The target was a DUF2218 domain-containing protein from Alphaproteobacteria.

Target sequence: MTETLTYQTGTFTTDHASKYLQQLCKHFAHKIEVEYDPSSARMALPTGPATLAADGDRLTARISGADDAALDRARHIIDDHLKRFAHRENFEAMDWQAA

Starting minibinder: GKEKFLKDFDKKVKKAKKDKKDKKVSLTLIEGNNEVTFTYDFKKKILKIRRIEYDPNGGGKPPKEYEDELDDMKPDDVKKISTEFIYDIFMSPV

Folding the sequences together gives this model.
């Protein structure tokens, strides 16, 4: 059987989309390969490649994983870190959708 | 260790909040090859986390330095956020 990556996209509406993107990337770069600028990022999460995009008031994350357990872990990585950086907005989770 | 550090830092923040004399509080944890300093600035409402990673082989390479900064941080949020960062630094791959 061949494993394939599946994808999910999360969105978070915030006036601080670029700030959070950069905070996440600066933090993740301590442990994983990250390339980013104020509006976009590519990250080598242990669960699979992921990207971030900041466009106006929208922060978008696209995650990948070989199965739902990997996607669940990737969702928690993004959500848990955003809870810290966006704590004043009472952030709990992105709006996650299949691809 | 990590649990005592978190308890002690929380105590420092709470004491300084009551005193209103201190503008910043800091505490450093040394564990393994890592020296981690948390600094909370009451005026700026910033929690700064600085990590220095020393060469495990005792000397040829300069230490690596990392820094995270969280703004809009209320004193009452500091323990929870600090706990999550300690877990992230020592217990998590990401």
């Amino acid at each position: 059987m061949t494993e394939t990556l599946t994808y999910q996209t999360g969105t978070f509406t915030t006036d601080h989309a670029s700030k959070y993107l950069q905070q996440l990337c600066k933090h993740f770069a301590h442990k994983i390969e990250v390339e980013y600028d104020p509006s976009s990022a590519r990250m080598a999460l242990p669960t699979g490649p992921a990207t971030l995009a900041a466009d106006g008031d929208r922060l978008t994350a696209r995650i990948s994983g070989a199965d739902d357990a990997a996607l669940d872990r990737a969702r928690h990585i993004i959500d848990d870190h955003l809870k810290r950086f966006a704590h004043r907005e009472n952030f709990e989770a992105m709006d996650w959708q299949a691809a | 260790g990590k649990e005592k550090f978190l308890k002690d830092f929380d105590k420092k923040v709470k004491k300084a909040k009551k005193d209103k004399k201190d503008k910043k509080v800091s505490l450093t944890l040394i564990e393994g090859n890592n020296e981690v300093t948390f600094t909370y600035d009451f005026k700026k409402k910033i929690l700064k986390i600085r990590r220095i990673e020393y060469d495990p082989n005792g000397g040829g390479k300069p230490p690596k330095e990392y820094e995270d900064e969280l703004d809009d941080m209320k004193p009452d949020d500091v323990k929870k956020i600090s706990t999550e960062f300690i877990y992230d630094i020592f217990m998590s791959p990401v």

Every structure and change in binding described here was predicted, not measured.

The L70->Y, D72->P and E84->K variant was predicted to perform far worse than the starting design, which remained the parent. Binder L70 had rested against target R84 and F85, binder D72 against target R88, and binder E84 against target R84. The variant could not be placed reliably. Lysine beside arginine suggested repulsion, but any of the swaps could have been responsible.

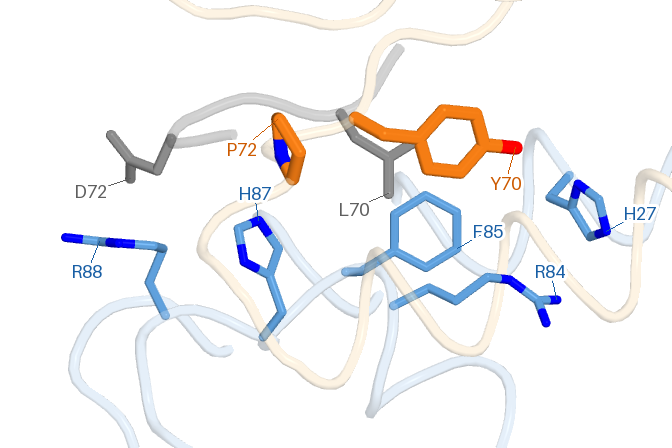
L70->Y and D72->P overlaid on the parent's pose, with old side chains gray, new ones orange and target H27, R84, F85, H87 and R88 blue. In every panel, a dashed line is a polar contact in that particular model; the text follows the consensus of the predictions, so the two can differ.

With Y66->R, D88->Y and P93->I, the target was expected to be held much more weakly. Binder Y66 had leaned on target H30, and binder P93 had grazed target K31. Binder D88 had more to lose, with hydrogen bonds to target H27 and H81 and a salt bridge to target K31. No convincing complex emerged to show what replaced them.

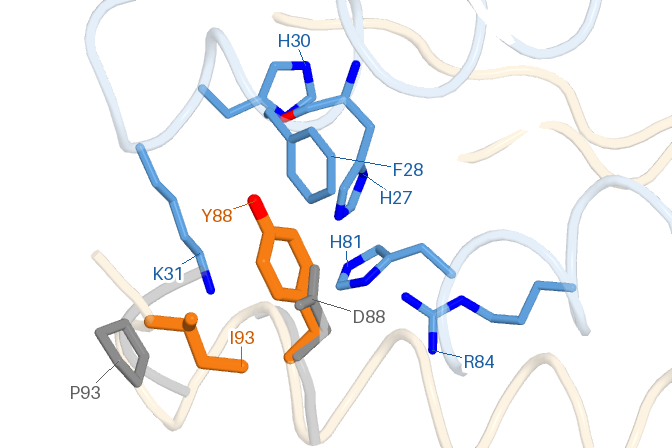
D88->Y and P93->I overlaid on the parent's pose, near target H27, H30, K31 and H81.

Introducing D88->K alone brought a steep decline in predicted binding, with no dependable bound structure. The swap put a positive charge where an acid had paired with target K31, probably turning attraction into repulsion.

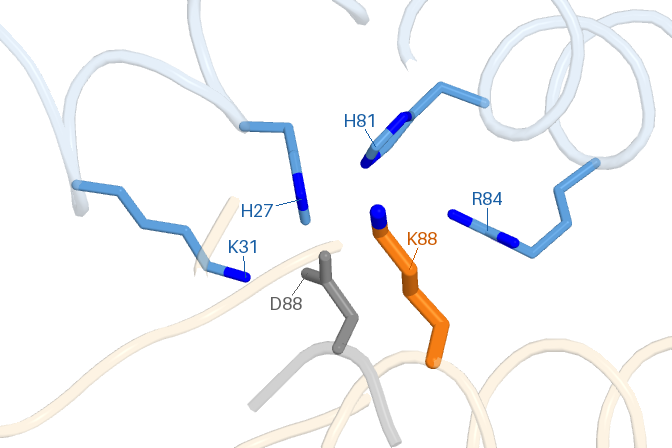
D88->K with target H27, K31, H81 and R84.

For D77->E, predicted binding was up, and this variant became the parent. On the binder's second helix, D77 had only brushed target H87, whereas E77 formed a salt bridge with target R88. Glutamate's extra carbon plausibly brought the same charge within reach. Elsewhere, binder R51 gained packing and a hydrogen bond with target H30, and binder Y66 settled against target A29.

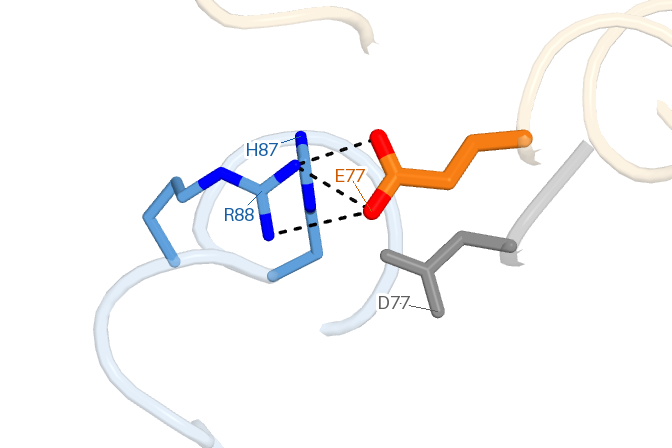
D77->E with target H87 and R88.

The L70->Y and I89->F variant performed worse than the parent in the prediction. Binder Y70 kept the leucine's packing and added a hydrogen bond to target R84, while binder position 89 shifted its packing from target H30 to K31. Binder E84 lost its salt bridge to target R84, and binder F85 lost contact with target F85. Such losses may have outweighed the new bond.

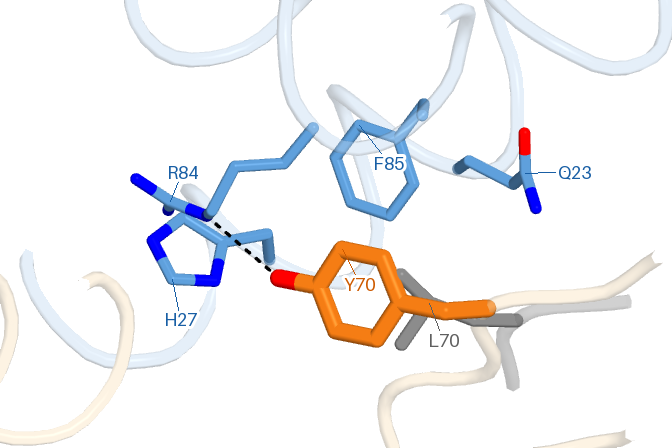
L70->Y with target Q23, H27, R84 and F85.

Adopting D68->R, E77->Q and V94->W was predicted to loosen the hold on the target greatly. Binder D68 had hydrogen-bonded to target H27 and H30, binder E77 had paired with target R88, and binder V94 had nestled among target F28, P46 and I77. The variant's placement was uncertain, and reversed charge, lost charge and added bulk were all possible causes.

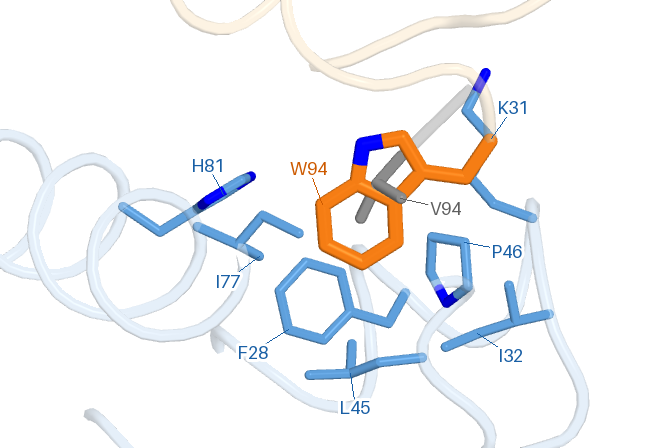
V94->W with target F28, K31, P46 and I77.

Swapping in E84->L gave a decline in computed binding. Leucine on the binder's second helix still lay against target R84 but could not keep the salt bridge, which suggested that packing alone was not enough there. Binder R51 and Y66 also let go of target H30 and A29, respectively.

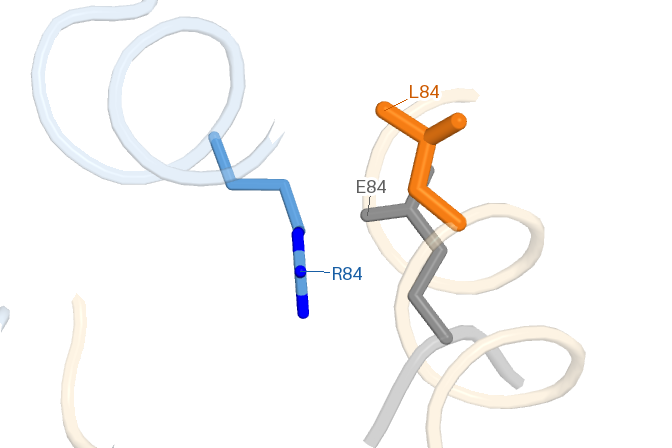
E84->L with target R84.

The call for I81->Y, E84->D and F85->Y was that predicted binding went down. Binder Y81 reached target H87 as well as R84, and binder Y85 gained a hydrogen bond to target H27 but left target F85. The shorter binder D84 lost the salt bridge to target R84, and binder D68 lost hydrogen bonds to target H27 and H30. The new contacts apparently did not compensate.

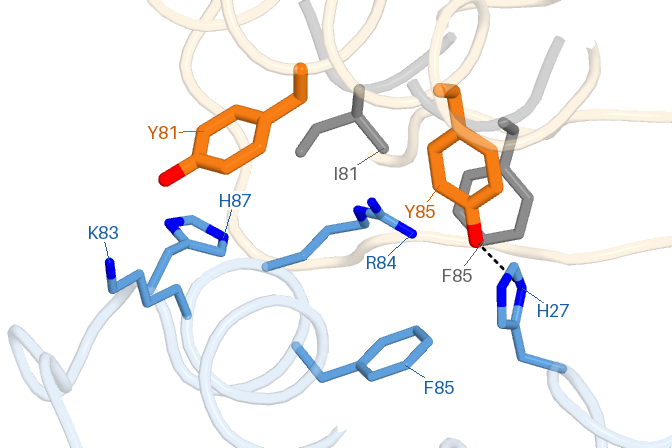
F85->Y and I81->Y with target H27, R84, F85 and H87.

Against the target, the D88->E variant was modelled as performing worse than the parent. Binder E88 kept the aspartate's contacts with target H27, K31 and R84, and even added packing and a hydrogen bond with target H81. The cost may have lain on the binder's strands, where R51, Y66 and D68 each lost contact, perhaps because the longer side chain nudged the fit.

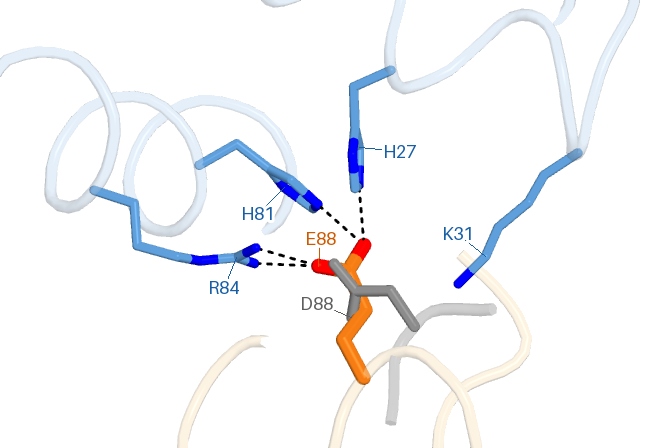
D88->E with target H27, K31, H81 and R84.

With F85->V, the predicted grip on the target was far weaker. The binder's phenylalanine had stretched from the second helix across target H27, R84 and F85. Valine was probably too small to fill that space, and it also suits helices less well. No trustworthy arrangement of the complex was found.

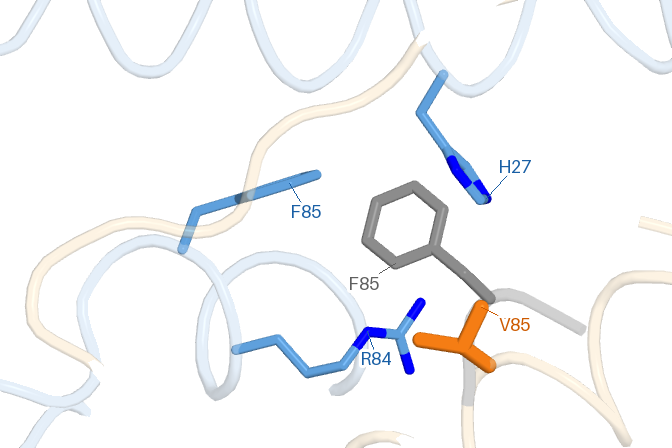
Binder F85->V with target H27, R84 and F85.

Introducing R51->F produced a large drop in modelled binding. From the binder's third strand, arginine had rested against target H30 and hydrogen-bonded to it. Phenylalanine, which lacks that polar tip, made no lasting target contact. Binder D68 also lost hydrogen bonds to target H27 and H30, so the arginine may have helped organize this patch.

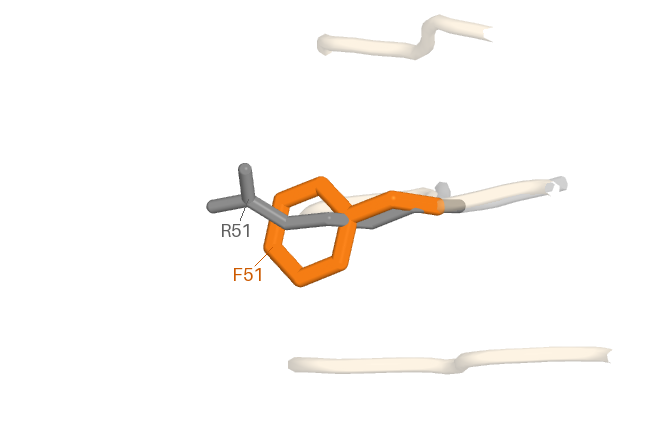
R51->F, with the parent overlaid on the variant's pose and no target residue close enough to draw.

For M73->S and P93->D, computed binding was sharply down, and the binder found no reliable placement. The original loop residues had only skimmed target H87 and K31, respectively, so their contacts did not explain so large a fall.

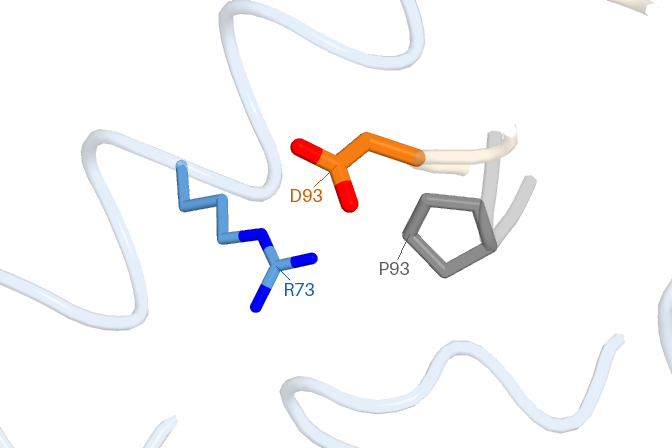
P93->D with target R73.

The K74->E, K80->E and I89->Y variant was predicted to outperform the parent, and it took over that role. Binder K74 had sat in a loop close to the likewise positive target R88. Its replacement hardly met that arginine, but plausibly relieved the repulsion. Binder position 80 had no steady contact before or after, and binder Y89 kept the isoleucine's contacts with target H30 and K31. Binder E67 gained a salt bridge to target K26 and a backbone hydrogen bond to target H30. No single swap could be credited.

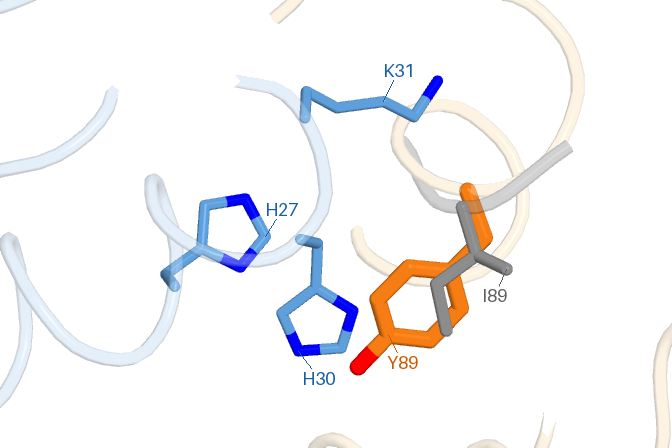
I89->Y with target H27, H30 and K31.

With D10->E and T83->N, the target was expected to be held more tightly, and both swaps were carried forward. These positions, on the binder's first and second helices, made no steady target contact in either form. Binder E67 traded its salt bridge with target K26 for packing, which left the gain unexplained.

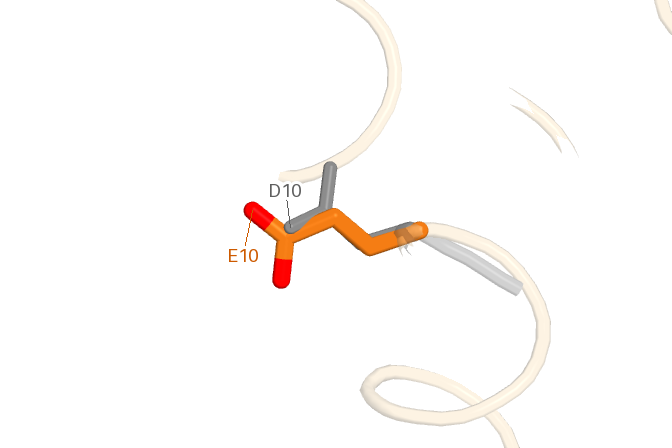
D10->E, with no target residue close enough to draw.

Putting in D68->Y led to a severe decline in predicted binding. On the binder's fourth strand, the aspartate had hydrogen-bonded to target H27 and H30. The variant had no credible bound structure, possibly because a bulky neutral ring could not replace a compact acid beside those histidines.

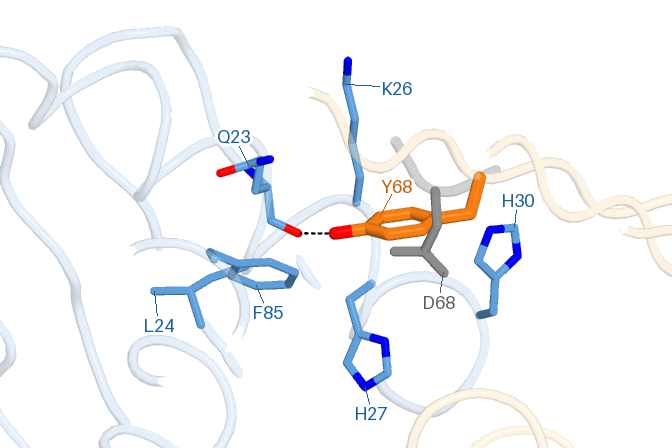
D68->Y with target Q23, K26, H27, H30 and F85.

The prediction for D72->N and F85->N put binding far down, with no well-defined complex. Binder D72 had formed a salt bridge with target R88, which a neutral amide cannot make. Binder F85 again lost its ring, and the earlier valine result suggested that this alone might have been enough.

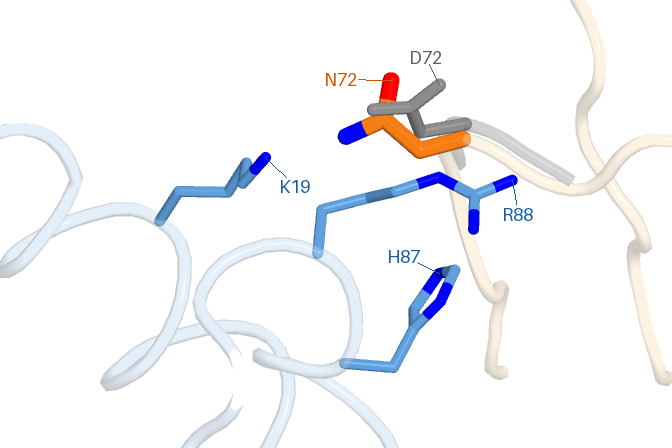
D72->N overlaid on the parent's pose, near target K19, H87 and R88.

The E84->D and S92->Y variant fared far worse than the parent in the prediction. As before, aspartate at binder position 84 seemed too short to keep the salt bridge with target R84. Binder Y92 merely grazed target K31, losing the backbone hydrogen bond present with serine. Either loss could have contributed.

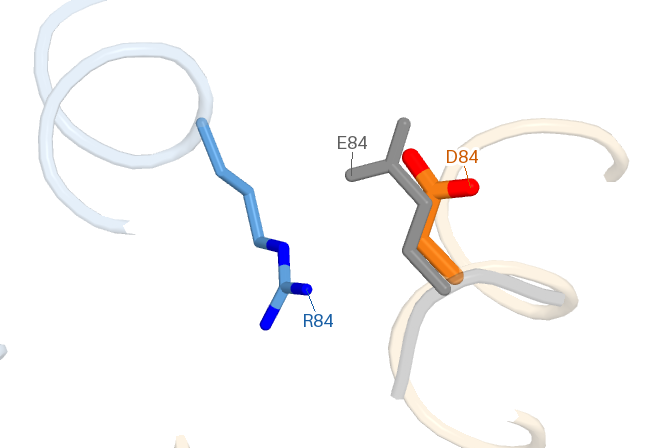
E84->D with target R84.

Adopting D68->T and S92->D was expected to leave the target held far more weakly. Binder D68 had hydrogen-bonded to target H27 and H30, and binder S92 had made a backbone hydrogen bond with target K31. The new contacts could not be modelled with confidence. Losing the acid was a likely cause, since every variant that replaced binder D68 did far worse.

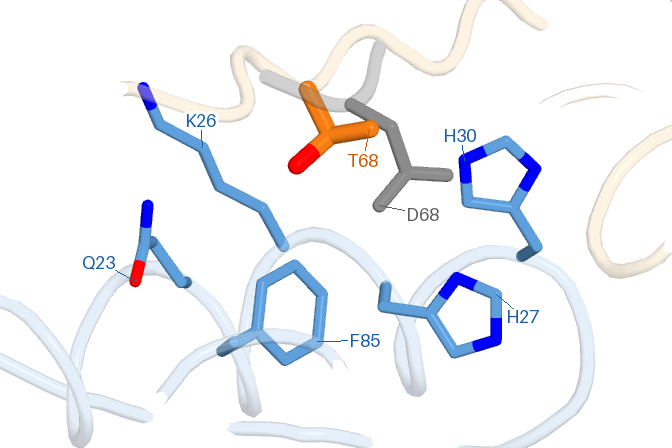
D68->T overlaid on the parent's pose, near target Q23, K26, H27 and H30.

The best design overall carried D10->E, K74->E, D77->E, K80->E, T83->N and I89->Y. It was predicted to bind far better than the start, with a confidently modelled interface.

Final sequence: GKEKFLKDFEKKVKKAKKDKKDKKVSLTLIEGNNEVTFTYDFKKKILKIRRIEYDPNGGGKPPKEYEDELDDMEPDEVKEISNEFIYDYFMSPV

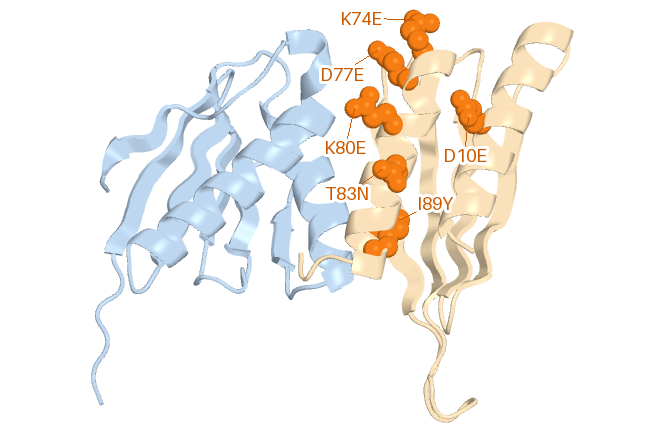
The final complex, with the target pale blue, the binder pale orange and side chains that differ from the start as orange spheres.

The predictions favored acids of suitable length facing this target's arginines, lysines and histidines. Glutamate suited binder positions 77 and 84, reaching target R88 and R84, respectively. Aspartate suited binder position 68, beside target H27 and H30, and binder position 88, among target H27, K31, H81 and R84. Binder D71 and D72 added salt bridges to target K19 and R88, though neither was tested alone.

They also favored arginine at binder position 51, against target H30, and phenylalanine at binder position 85, across target H27, R84 and F85. Binder Y66, L70 and V94 supplied further packing, although they were changed only in combinations. The changes to avoid were adding positive charge near the target's basic residues, removing the interface acids, shrinking binder F85, and putting aromatic rings in place of hydrogen-bonding side chains such as binder R51 and D68.